Q: The target is protein S100 from Passeriformes, and the design is a minibinder.

Target sequence: MPTETERCIESLLAVFQRYAGREGSSVTLSKREFRAFMDTELAAFTKNQKDPGVVDRMMKKLDMNSDGQLDFQEFLNLIGGIAVACHDSLILKSPNP

Starting binder: SLSEKELGLYLRRMLRIIREALKVPEIANAIFFLAFAPEEEEDEKKRKKKRKAKEMIADYLLKNHPDAEEVFGKLFQ

Computed backbone of the complex, before any changes:
Amino acid sequence: MPTETERCIESLLAVFQRYAGREGSSVTLSKREFRAFMDTELAAFTKNQKDPGVVDRMMKKLDMNSDGQLDFQEFLNLIGGIAVACHDSLILKSPNP
Amino acid sequence: SLSEKELGLYLRRMLRIIREALKVPEIANAIFFLAFAPEEEEDEKKRKKKRKAKEMIADYLLKNHPDAEEVFGKLFQ
């Protein structure tokens, strides 16, 4: 029986795999596939963006080897970056000493 | 110390909190600004903007997810 940790990892992998492999490689996300992920899973953010380049800049920052594709590790860095931003905000004890 | 079961439960709770936060456009914008801001020399203006974003996110999380401090604290120690 899978542990809670294993189920979380499987869920993230399942989301990644839903979008990866629609075109080209089944183990990486193309720019088009990443935009499809953003438009579907993060629609509230994406729908409110006035800057058409924001998703491209996110992908460029996540794409550590600059091959124009995101592997699963780079996809996980998206989730990690969001989590760090939340945690850093919560540990703010003083607005400006 | 977290058991493997506890780690999985806190991870699931954190992911749910993040999912809900990202549904609120101004909170999502603040989160992505902090997470993906361009790498540049920081000046006073950028530091002030980052502090403001952190305050907005913290206010949201503490008001809407009372367990947020426990959940993120346990996972980030």

A: Every structure and binding outcome here is computed, and none is measured.

Q: In the first trial, would K23→T improve on the starting design, our baseline?

A: No, it is predicted to be a lateral change. Lysine and threonine at this spot on the binder's first helix both just graze target A44, so there seems little to gain or lose.

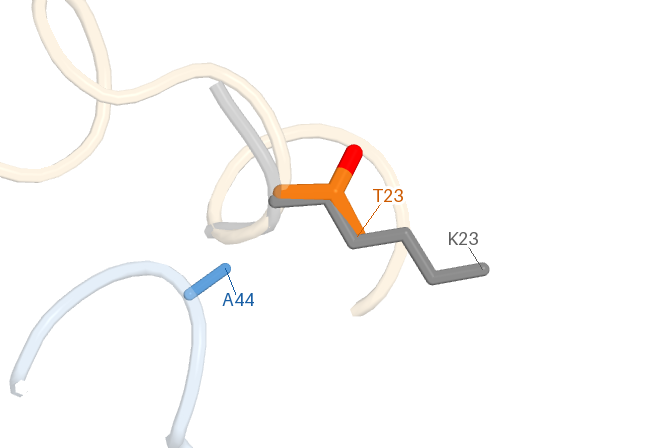
K23→T beside target A44, with the old side chain gray, the new one orange and target residues blue. In every panel, a dashed line is a polar contact in that particular model; the discussion ignores those that don't recur across predictions.

Q: Does M14→V/K23→H weaken the interaction?

A: No, the modelled interaction is essentially unaffected. Histidine skims target A44 as lysine does. In the same helix, the shorter valine loses methionine's contact with target A83, while binder E4 gains a hydrogen bond to target T5. The baseline stays.

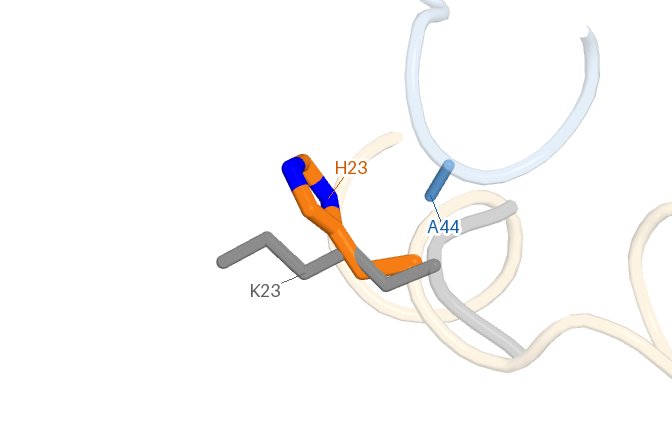
K23→H beside target A44.

Q: Give a verdict on R51→K/L61→M: tighter, looser or the same?

A: About the same, by prediction. Both sit in the binder's third helix. Arginine has no stable contact, and lysine only brushes target L92. Methionine takes over leucine's hydrophobic packing against target C86 and L90, though binder L62 loses touch with target L90. Neither replacement is kept.

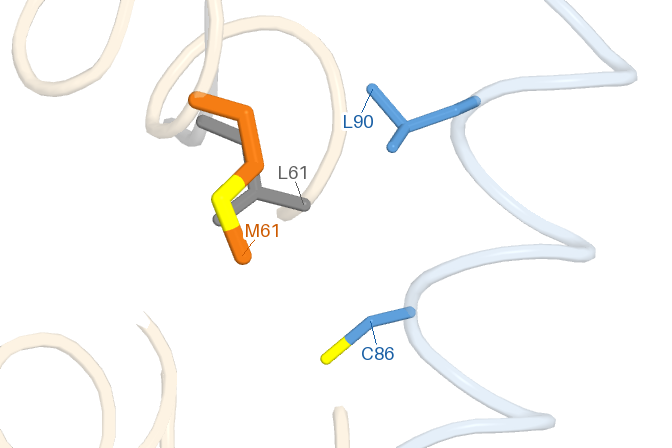
L61→M with target C86 and L90.

Q: What would you expect from M14→D/L61→M?

A: Expect much weaker binding, with no reliable placement on the target. Since M61 is tolerated in the previous trial, suspicion falls on aspartate. It probably puts a charge where methionine lies against nonpolar target A83, a cost that valine avoids.

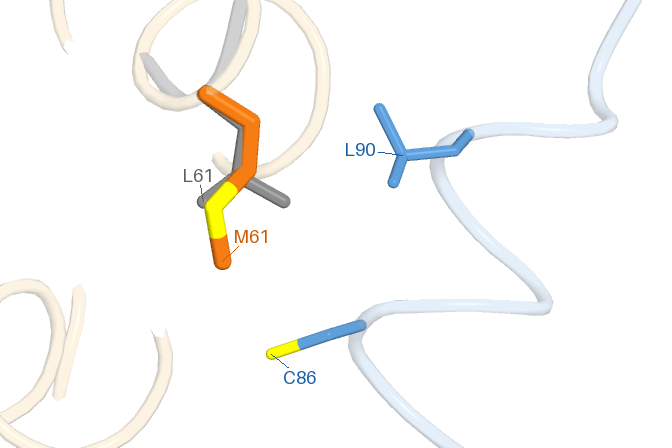
L61→M near target C86 and L90, with the variant overlaid on the baseline's pose.

Q: Would R12→K be an improvement?

A: No, predicted binding hardly moves, and arginine stays. Either side chain makes a salt bridge from the first helix to target E4. Lysine avoids arginine's close approach to the like-charged target R7, with no evident benefit.

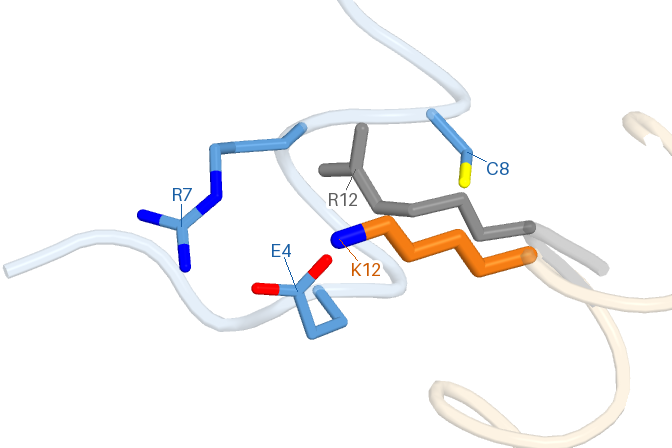
R12→K with target E4, R7 and C8.

Q: Does G8→P/L9→R weaken the interaction?

A: Yes, the prediction is weaker. Glycine's backbone hydrogen bond to target T5 gives way to a glancing contact, and arginine loses leucine's packing on target E4. Proline may also distort the first helix, but either replacement could be responsible.

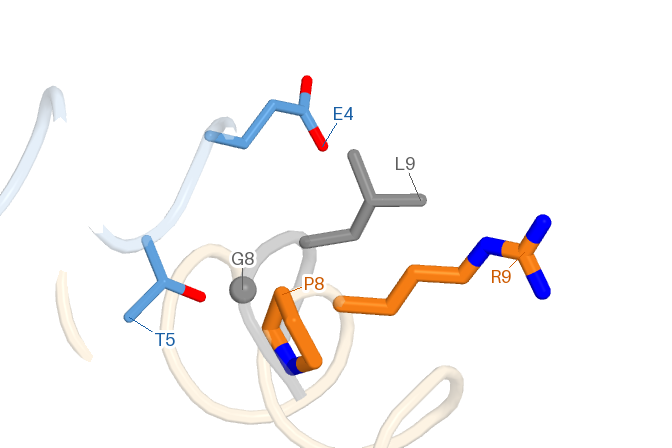
G8→P/L9→R with target E4 and T5.

Q: What is the verdict on A37→H/K54→G?

A: Computed binding is about the same, so the baseline holds. Loop position 37 keeps its hydrogen bond to target K61, which uses the binder's backbone and needs no particular side chain. In the third helix, glycine gives up most of lysine's packing on target S89 and L92, while binder I57 picks up target C86.

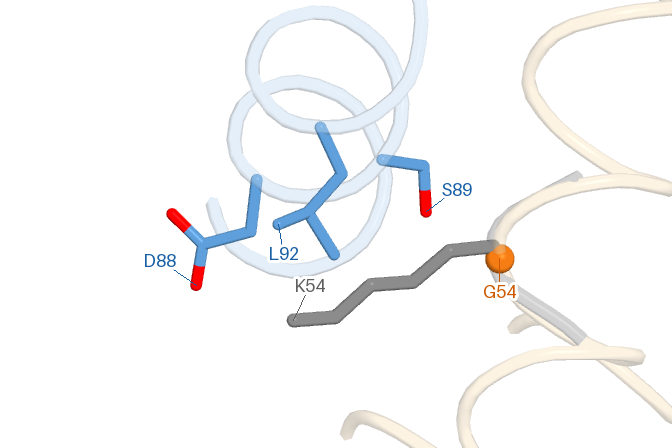
K54→G near target D88, S89 and L92.

Q: What should we expect from K54→E/A58→T?

A: Expect roughly unchanged binding. Glutamate rests on target S89 and L92 like lysine, despite the reversed charge. Where alanine packs on target S89, threonine hydrogen-bonds to that residue's backbone and reaches target K93. Binder I57 again meets target C86, but these additions bring no clear advantage and the pair is dropped.

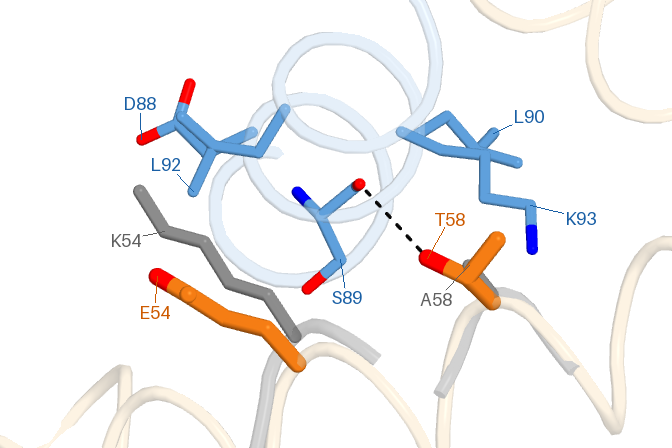
K54→E/A58→T with target D88, S89, L90, L92 and K93.

Q: Would G8→L/L22→V improve on the baseline?

A: No, it is a predicted setback. Valine still touches target L42, as leucine does. L8 packs on target T5 in place of glycine's hydrogen bond, and binder L9 and L11 lose target E4 and C8, respectively. Added bulk may push the first helix away, although valine could contribute.

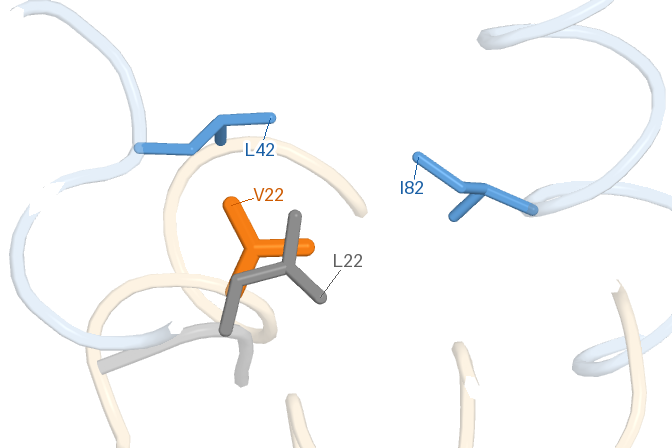
L22→V with target L42 and I82.

Q: Does N29→M weaken the interaction?

A: No, the modelled interaction tightens, and this becomes the baseline. In the binder's second helix, a hydrogen bond to target Q49 is traded for packing on target F45 and N48. Binder F32 also gains target L42 and L78. Covering an aromatic ring with a flexible, nonpolar side chain seems worth more than that polar bond.

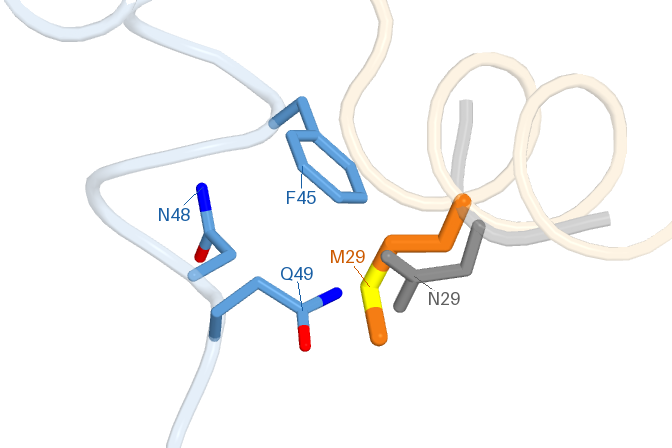
N29→M with target F45, N48 and Q49.

Q: Is M29→N/L62→M tighter, looser or the same?

A: Looser, in the prediction, so M29 stays. Asparagine recovers the bond to target Q49 but surrenders target F45 and N48. In the third helix, M62 keeps leucine's contact with target K93 but loses L90, and binder L22 loses target I82. Undoing the previous gain is the likeliest cause.

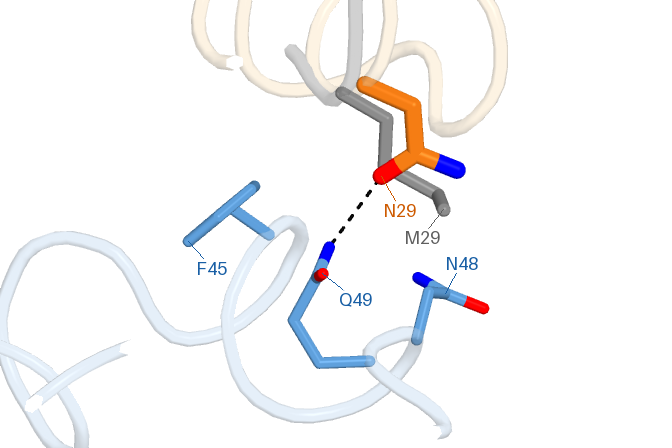
M29→N with target F45, N48 and Q49.

Q: What would you expect from I18→M/L62→M?

A: Expect stronger binding, probably, and both are carried forward. In the first helix, methionine keeps isoleucine's contacts with target I82 and A83 and extends to I79. M62 now holds target L90 and K93 as leucine does, while binder P25 loses target N48. The longer reach of M18 may fill the hydrophobic surface better, but neither replacement is tried alone.

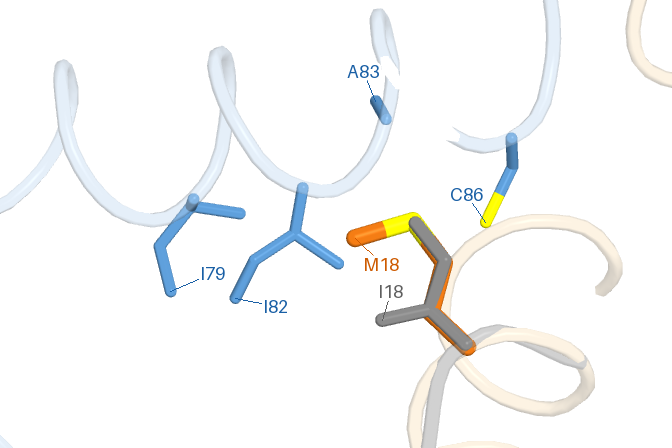
I18→M with target I79, I82, A83 and C86.

Q: Would G8→V/K54→Y make a better baseline?

A: No, it is predicted to be a large setback. Tyrosine adds target D88 to lysine's contacts with S89 and L92. Valine presses on target E4 and T5, which glycine only skims in this baseline. Binder L9 loses target E4, and binder L11 and L15 lose target C8. The echo of G8→L suggests crowding at position 8, without clearing tyrosine.

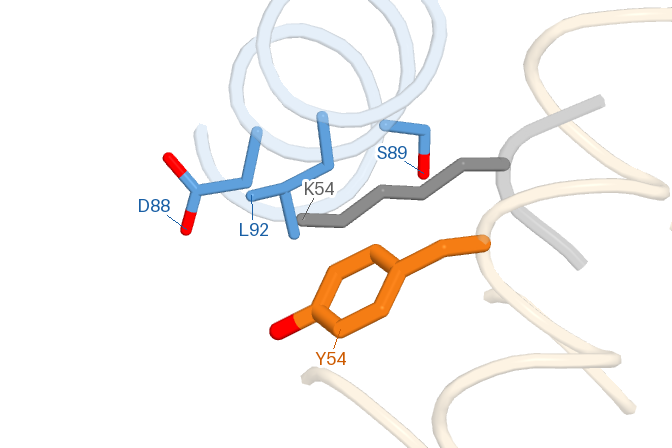
K54→Y with target D88, S89 and L92.

Q: Does L15→E/L22→F weaken the interaction?

A: Yes, predicted binding is far weaker. Glutamate loses leucine's packing on target C8, while phenylalanine keeps position 22 on target L42 and I82. Binder M29 and L61 also lose target Q49 and C86, respectively. A charge at a hydrophobic contact is a plausible cause, though the bulkier ring may also shift the first helix.

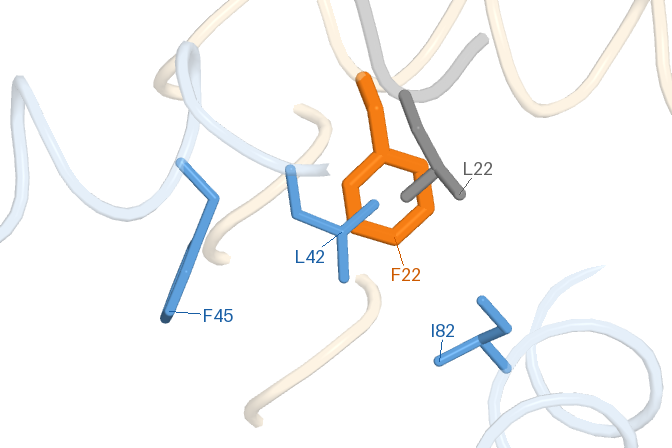
L22→F with target L42, F45 and I82.

Q: What is the verdict on F36→M/F72→N?

A: Far looser by prediction, with no dependable bound arrangement. In the baseline, F36 in the second helix lies against target M58, K61, L62 and L78, and F72 in the fourth covers target A83, C86, H87 and L90. Removing both rings probably strips away major hydrophobic anchors, but their shares cannot be separated.

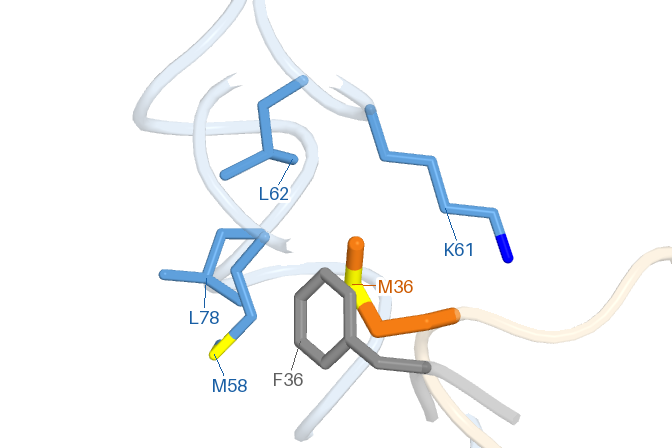
F36→M near target M58, K61, L62 and L78.

Q: What should we expect from L7→Y/L61→F?

A: Expect little change in binding, and the baseline stands. Position 7 in the first helix merely brushes target T5 either way, and phenylalanine covers target C86 and L90 as leucine does. Binder P25 and A68 gain target N48 and L90, respectively, perhaps offsetting binder D59's lost salt bridge to target K93.

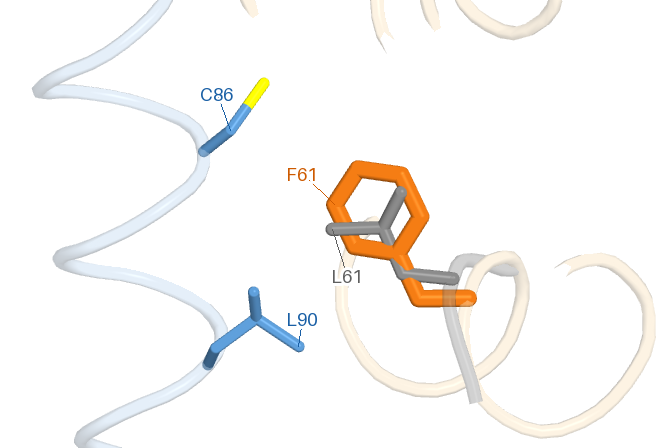
L61→F with target C86 and L90.

Q: Would F32→L/E69→T improve on the baseline?

A: Yes, it is a predicted improvement, and both are kept. In the second helix, leucine retains target F45 and I82 but gives up phenylalanine's contacts with M38, L42, M58 and L78. Binder F36 gains a backbone hydrogen bond to target K61, and binder M29 loses target Q49. Position 69 in the fourth helix grazes target L90 and S94 either way. A smaller residue may let the second helix settle, but the contacts do not clearly explain the gain or say which replacement earns it.

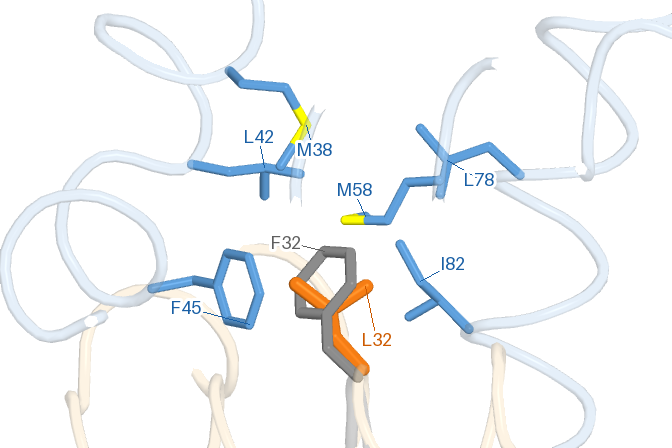
F32→L with target M38, L42, F45, M58, L78 and I82.

Q: Which design is best overall?

A: The one carrying I18→M/N29→M/F32→L/L62→M/E69→T. It is predicted to bind far better than the start, with a confidently modelled interface.

Final binder: SLSEKELGLYLRRMLRIMREALKVPEIAMAILFLAFAPEEEEDEKKRKKKRKAKEMIADYLMKNHPDATEVFGKLFQ

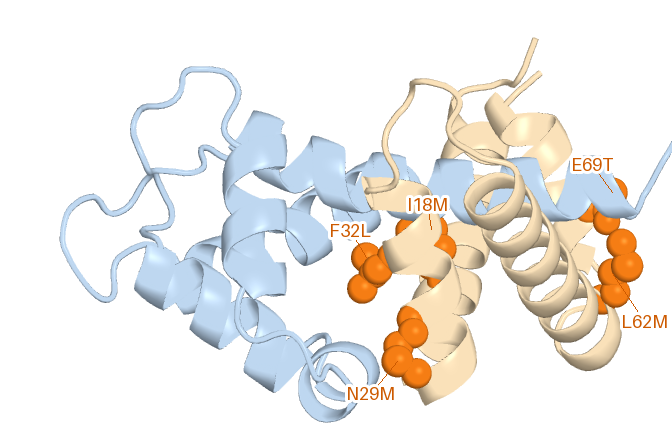
The final complex, with the target pale blue, the binder pale orange and side chains that differ from the start as orange spheres.

Q: What does this target want from a binder?

A: The predictions favor broad hydrophobic coverage. Binder M18, L22, I31 and L32 gather around target I82, and M29 lies on target F45, the only gain traced to a single replacement. Aromatic F36 covers the patch around target M58 and L78, while F72 and F76 cover target A83 and H87. Position 61 accepts leucine, methionine or phenylalanine against target C86 and L90, with M62 alongside.

At the first helix, the models favor glycine at 8 and nonpolar residues at 14 and 15, and either arginine or lysine at 12 pairs with target E4. Positions 23, 37 and 51 appear tolerant. They argue against proline or bulk at 8, acidic residues at 14 or 15, and removing the rings at 36 and 72 together, though each warning comes from paired replacements.